The binder, an antibody Fv, covers a surface of loops and short stretches of strand on a DUF2147 domain-containing protein from Alphaproteobacteria. All structures and binding outcomes here are computed predictions, not measurements.

Target sequence: MTVRGFGAALLLAGACTFSAVQPAAADTSSPGGKWRIYHPQSGQPHMIIEIEEKGGALEGHIVELADGPKDAVCWSCSGENHNKPLAGMKIIWDARQDGQGWSGALLRPATGMVSPAYFELVPGGAALQMTTGRGPLRVTQKWERIE

Starting design: VH: EVQLQQSGPELVQPGASVKISCKTSGYTLTKQWIHWVKQSHGKSLEWIGGINPDDGITSYKQSFKDKATLTVDKSSSTAYMELNSLTSEDSAVYYCATQGFGYWGQGTLVTVSA VL: DILLTQSPAILSVSPGERVSFSCRASQSVLGDLHWFQQRINGSPRLLIEYEYLLASGIPSRFSGSGSGTDFTLTINSVESEDIADYYCQQLLFPPPTFGSGTKLEIK

Folding the sequences together gives this model.
Amino acid sequence: MTVRGFGAALLLAGACTFSAVQPAAADTSSPGGKWRIYHPQSGQPHMIIEIEEKGGALEGHIVELADGPKDAVCWSCSGENHNKPLAGMKIIWDARQDGQGWSGALLRPATGMVSPAYFELVPGGAALQMTTGRGPLRVTQKWERIE
Amino acid sequence: EVQLQQSGPELVQPGASVKISCKTSGYTLTKQWIHWVKQSHGKSLEWIGGINPDDGITSYKQSFKDKATLTVDKSSSTAYMELNSLTSEDSAVYYCATQGFGYWGQGTLVTVSA
Amino acid sequence: DILLTQSPAILSVSPGERVSFSCRASQSVLGDLHWFQQRINGSPRLLIEYEYLLASGIPSRFSGSGSGTDFTLTINSVESEDIADYYCQQLLFPPPTFGSGTKLEIK
Repeated sequence: MTVRGFGAALLLAGACTFSAVQPAAADTSSPGGKWRIYHPQSGQPHMIIEIEEKGGALEGHIVELADGPKDAVCWSCSGENHNKPLAGMKIIWDARQDGQGWSGALLRPATGMVSPAYFELVPGGAALQMTTGRGPLRVTQKWERIE
Repeated sequence: EVQLQQSGPELVQPGASVKISCKTSGYTLTKQWIHWVKQSHGKSLEWIGGINPDDGITSYKQSFKDKATLTVDKSSSTAYMELNSLTSEDSAVYYCATQGFGYWGQGTLVTVSA
Repeated sequence: DILLTQSPAILSVSPGERVSFSCRASQSVLGDLHWFQQRINGSPRLLIEYEYLLASGIPSRFSGSGSGTDFTLTINSVESEDIADYYCQQLLFPPPTFGSGTKLEIK
């Protein structure tokens, strides 16, 4: 019996077996779903985002902030995002297949800056690697799939 | 290669106004905020406000709303700050900075004297 | 407004020593904590953005860390050119605010 997306389980030997706790079925071959982002240095939870495929491109929005006020806004954003809540804000768009991953735009709500970003599934689909920045300031983060 | 060149020092009388310029080069002044910061002698940095040249939206610290006016001229890639009704407490160095505060102008000393 | 409290006000160290600067925020800033150097008669210079990211052209002896409300800037081996005032900054909640600063003196 093959279980996709299988997490850790406590197993007992013999004729009596525990069923592993099975996560909801997910398409681990796709960046679609919900992802937890951690602060890279502290390892503390930062936010949850949801990625969806629309019209052959990925879009992502903030589902919730793990730290700070739930009514935080992007005061430094341009245009229609100015002073809008971070929760629900689209921060990834136009992410189209590019080799083994996806290339698109990423909004950083704290500064209102938009940068190119590259997304690639880690083998197994439990993590999504995000790379952004330019030249020597490139940074890479791993986001944890939660759905 | 990003540079912010500010106008030179100003010596002004109480009650007057002054307009400080911040000319950018190597920085696209079409979609990114320019911020203004005050530093009084021997004191920390205090944000005055910022302007987004794309849509003209401004944001001011409450204490500067009636003191400072921010504008931008995209054709010359120049941001401006006008300080009105000057008092001796307005004597300071004033900086412009890019969005994210990665690049700063050299500062403009404003001295308000009787 | 978010208060950023820096301590100590003055650090006096010898060249080659490791030094750390402390910044405490009055509430969580979601990792939006940046560090600046200001030499005498100079403009502020961005050192660290987003608590740990080294800005372009900044020597690797500088590093940043932190969590929640407590943040640290570290110089692994102080050099004479590091004589300056150091400020932390948050950008997440308007108005953007700076800490009171820490002066680094070198013997």

H: and L: mark the binder's heavy and light chains, each numbered sequentially; unprefixed residues belong to the target. Each round mutates the template, the best design so far.

## Round 1

Is L:D32A predicted to bind better than the template, worse, or the same? Far better, and it becomes the template. In CDR-L1, L:Asp32 packs against Ala110, which alanine only grazes. The gain probably comes from removing a charge that is costly to bury against a nonpolar methyl group.

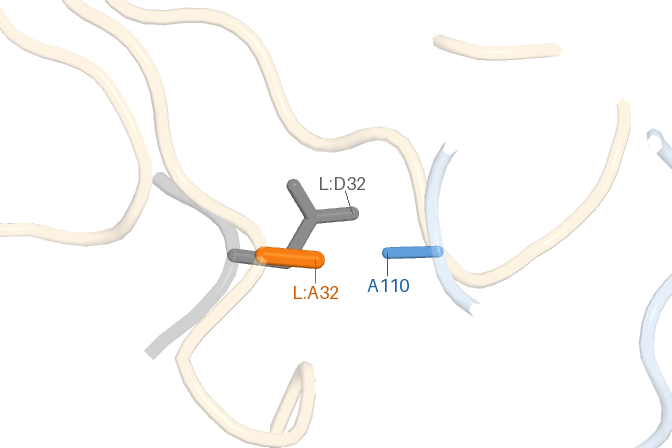
L:D32A beside Ala110, with the old side chain gray, the new one orange and the target blue. The close-ups each come from a single predicted structure, whose polar contacts are dashed; the description keeps to bonds found in a majority of the models.

## Round 2

Does H:K31L/L:L91M reduce predicted binding? Yes, sharply, so the template stays. In CDR-H1, H:Lys31 brushes Ser78, while leucine finds no lasting contact. In CDR-L3, L:Met91 keeps the leucine's backbone hydrogen bond to Trp75 and adds packing on Thr111. However, H:His35 loses its packing on Trp75, and H:Gln99 its packing on Thr111. Methionine may disturb its neighbors, but neither mutation is tested alone.

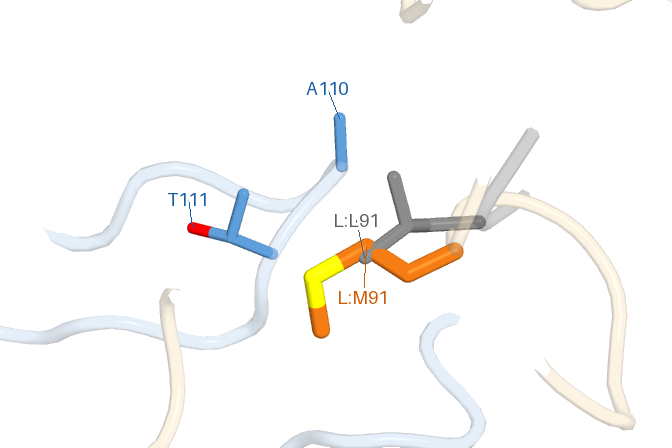
L:L91M with Ala110 and Thr111.

## Round 3

True or false: H:Q99Y/L:Y50W changes predicted binding very little? False; it deteriorates greatly, and the pair is dropped. H:Gln99 in CDR-H3 hydrogen-bonds to the backbone of Ser76, Thr111 and Gly112; tyrosine only packs, against Met113, Arg134 and Leu137. L:Tyr50 in CDR-L2 packs on Arg108 and Thr111 and hydrogen-bonds to the latter; tryptophan merely skims His46 and Ala110.

The binder shifts, gaining some contacts but loosening its hold on Trp75 and His82. The larger rings seem unable to replace the lost hydrogen bonds, though their separate effects are unknown.

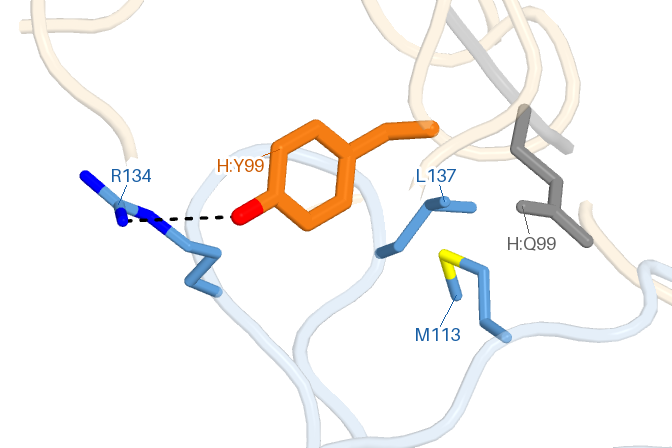
H:Q99Y with Met113, Arg134 and Leu137, the old binder overlaid on the new pose.

## Round 4

How does L:L91Y look for predicted binding? Poor; it weakens, and leucine stays. Tyrosine preserves the backbone bond to Trp75 and adds packing on Ala110 and Thr111. Yet H:Gln99 stops packing on Thr111, and L:Tyr50 trades its Arg108 packing and Thr111 hydrogen bond for a bond to His46. The ring appears to crowd out more useful contacts.

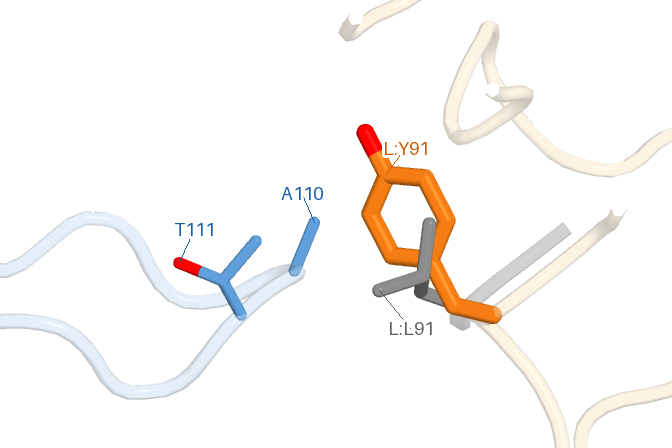
L:L91Y with Ala110 and Thr111.

## Round 5

Is L:L53E expected to be a poorer binder than the template? No, a better one, and it is carried forward. In CDR-L2, L:Leu53 packs on Val139. Glutamate keeps that contact and adds a salt bridge to Arg108, although H:Gln99 loses its Thr111 packing. It likely suits this spot because its carbon stem meets the valine while its charge pairs with the arginine.

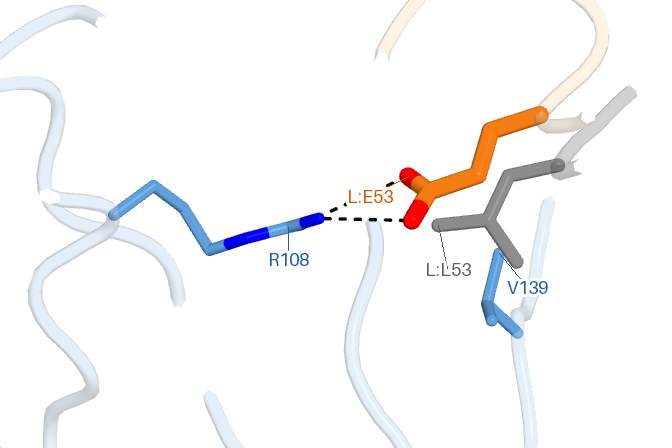
L:L53E with Arg108 and Val139.

## Round 6

Which tag fits the prediction for H:N52Y/H:I57T: better, worse or tie? Worse, so neither CDR-H2 mutation is kept. H:Tyr52 hydrogen-bonds to Ser78 as asparagine does, and also packs against it. H:Ile57 rests on His82, which the smaller threonine scarcely reaches, and L:Gly64 loses a backbone bond to Gln41. Thinner cover over His82 may explain the decline, but tyrosine could contribute too.

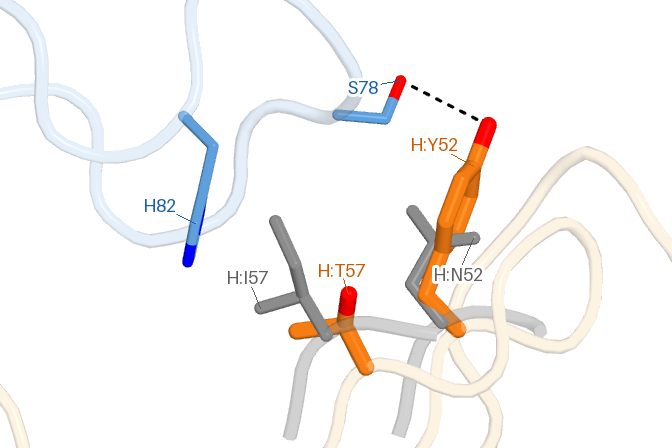
H:N52Y/H:I57T with Ser78 and His82.

## Round 7

Does L:Y50D/L:L91Y come out better, worse or the same in predicted binding? Far worse, and the template stands. L:Asp50 forms a salt bridge with Arg108 but gives up the tyrosine's packing and its Thr111 hydrogen bond. Meanwhile, L:Glu53 loses its own bridge, so one ion pair just replaces another. L:Tyr91 again presses on Ala110 and Thr111. It is already unfavorable alone, and losing L:Tyr50 probably compounds the damage.

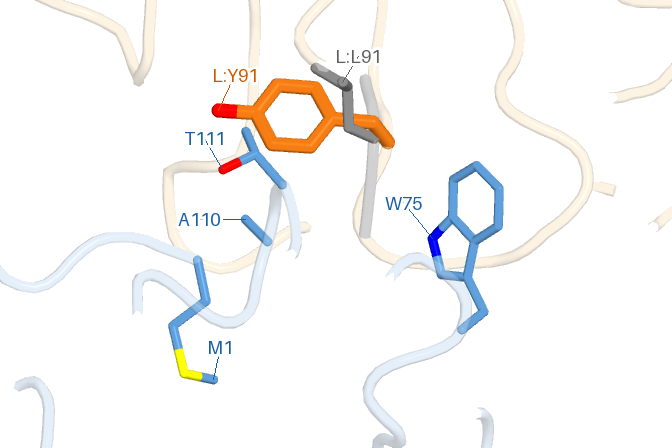
L:L91Y with Trp75, Ala110 and Thr111.

## Round 8

Does H:G102D reduce predicted binding? No, binding holds about level, and the template is unchanged. H:Gly102 in CDR-H3 has no stable target contact. Aspartate forms a salt bridge with Arg134, as does L:Glu49, while L:Gly64 loses its bond to Gln41. Stripping water from these charges may cost about as much as pairing them returns.

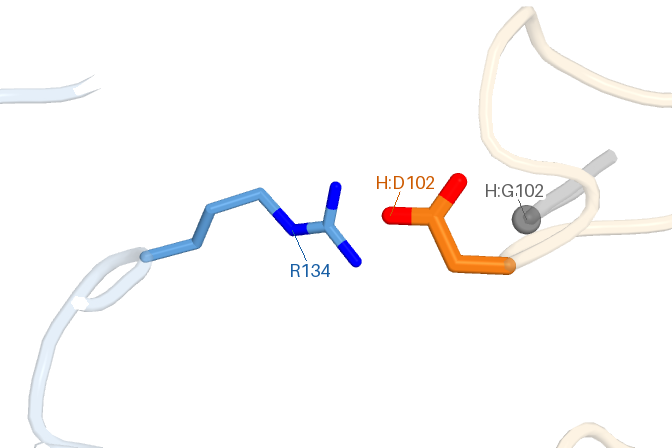
H:G102D with Arg134.

## Round 9

True or false: H:K31G makes little difference to predicted binding? True, and it is not adopted. Lysine touches Ser78 only lightly, while glycine hydrogen-bonds to it through the backbone. The lysine side chain therefore seems dispensable, which hints that its removal is not what hurts in round 2.

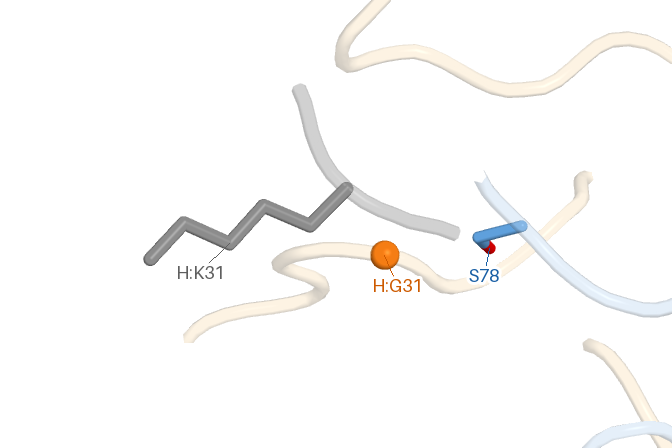
H:K31G with Ser78.

## Round 10

What is the predicted outlook for L:L30G/L:P94N? Promising: binding improves, and both mutations enter the template. In CDR-L1, L:Leu30 packs on His46, Asp67, Gly68 and Pro69; glycine instead makes a backbone-to-backbone hydrogen bond with Asp67. In CDR-L3, L:Asn94 lies against Trp75 as proline does.

Elsewhere, L:Tyr50 gains packing on Ala110, and framework residues L:Ser65 and L:Ser67 meet Gln41 and His39, though L:Gly64 releases Gln41. Removing the leucine may let the light chain settle closer, but the credit belongs to the pair.

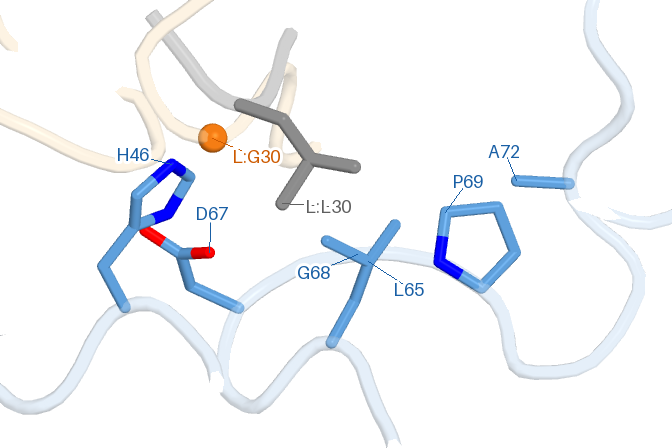
L:L30G with His46, Asp67, Gly68 and Pro69.

## Round 11

Is L:L91A modelled as a poorer binder than the template? Yes, so leucine remains. Alanine keeps the backbone bond to Trp75 but loses the packing that leucine now makes on Ala110. L:Leu92 picks up that contact, yet L:Tyr50 loses Ala110, L:Ser28 its bond to Asp67, and L:Glu51 its packing on His39. With tyrosine also unfavorable, this position seems to need leucine's intermediate size.

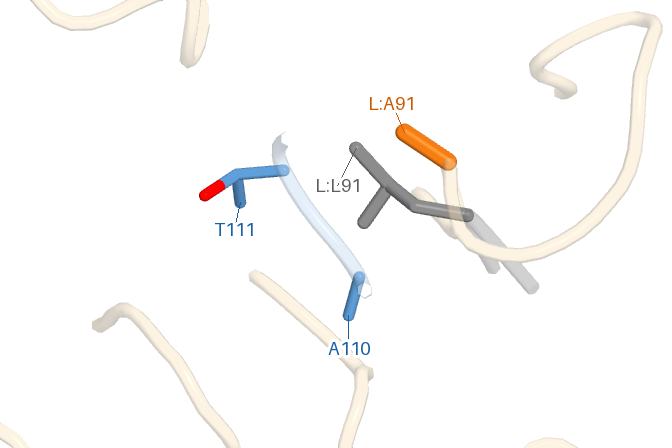
L:L91A with Ala110 and Thr111.

## Round 12

Better, worse or tie: what is the prediction for L:E53L/L:L92F? Worse, and the pair is set aside. L:Leu53 still packs on Val139 but cannot bridge to Arg108. In CDR-L3, phenylalanine replaces the light touches of L:Leu92 with packing on Ala72 and Leu86 and a backbone bond to Trp75. L:Glu51 also loses its hold on His39. Undoing round 5 probably accounts for some of the decline, leaving phenylalanine's own effect unresolved.

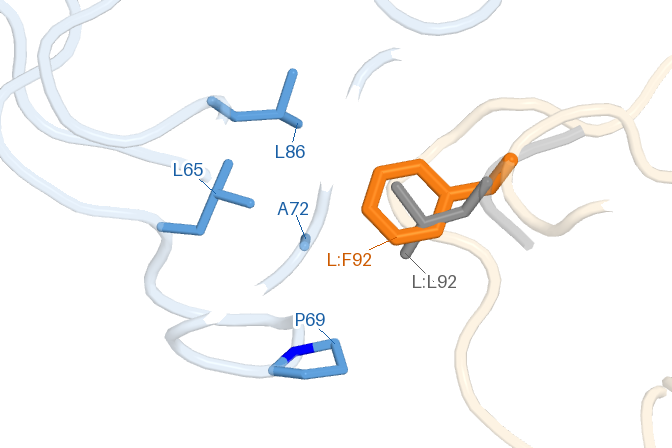
L:L92F with Pro69, Ala72 and Leu86.

## Round 13

Should L:Y52D/L:L91R bind better than the template, worse or the same, as computed? Far worse, and it is discarded. In the template, L:Tyr52 of CDR-L2 packs on Pro40 and Val139 and hydrogen-bonds to Gln141, while L:Leu91 packs on Ala110. The variant has no reliably placed complex, so its contacts cannot explain the result. Both mutations put charges where nonpolar surfaces meet, and either could be responsible.

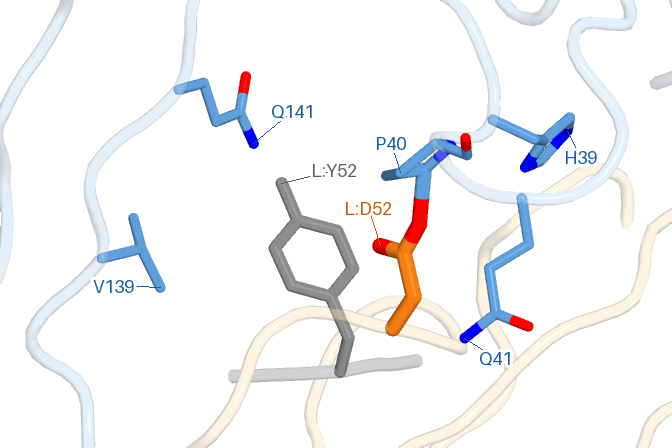
L:Y52D with Pro40, Val139 and Gln141.

## Round 14

Does L:N94K lower predicted binding? No, it stays about the same, and asparagine is retained. Lysine packs on Trp75 just as asparagine and proline do, suggesting that this contact tolerates quite different side chains.

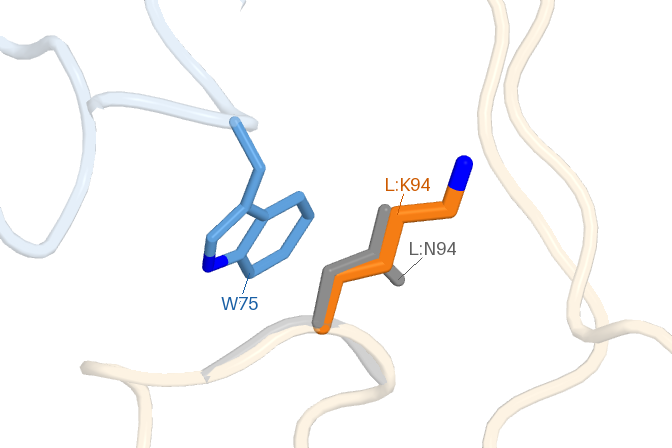
L:N94K with Trp75.

## What the target wants

The best design carries L:L30G/L:D32A/L:L53E/L:P94N. It has a confidently modelled interface and is predicted to bind far better than the starting design.

Final design: VH: EVQLQQSGPELVQPGASVKISCKTSGYTLTKQWIHWVKQSHGKSLEWIGGINPDDGITSYKQSFKDKATLTVDKSSSTAYMELNSLTSEDSAVYYCATQGFGYWGQGTLVTVSA VL: DILLTQSPAILSVSPGERVSFSCRASQSVGGALHWFQQRINGSPRLLIEYEYELASGIPSRFSGSGSGTDFTLTINSVESEDIADYYCQQLLFNPPTFGSGTKLEIK

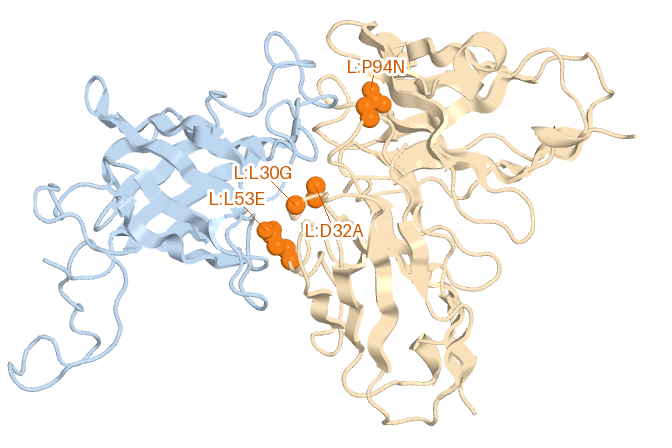
The final complex, with the target pale blue, the binder pale orange and the side chains changed from the start as orange spheres.

Around Ala110 and Thr111, the predictions favor uncharged, well-fitted side chains: alanine at L:32, leucine at L:91 and tyrosine at L:50. They favor glutamate at L:53, serving both Arg108 and Val139, and glycine at L:30 beside Asp67, though that is tested only together with L:Asn94.

Trp75 draws packing from H:His35, H:Trp47, L:Pro96 and the tolerant L:94 position, plus a backbone bond from L:Leu91. H:Trp33 and H:Ile57 cover His82, H:Asn52 bonds to Ser78, H:Gln99 bonds to the target's backbone, and L:Tyr52 spans Pro40, Val139 and Gln141. These look worth preserving, although none is mutated alone.

The predictions argue against a charge at L:32 facing Ala110, against a much larger or smaller residue at L:91, and against trading established hydrogen bonds for bulk. Extra contacts do not guarantee a gain: the salt bridges to Arg134 leave predicted binding about where it is.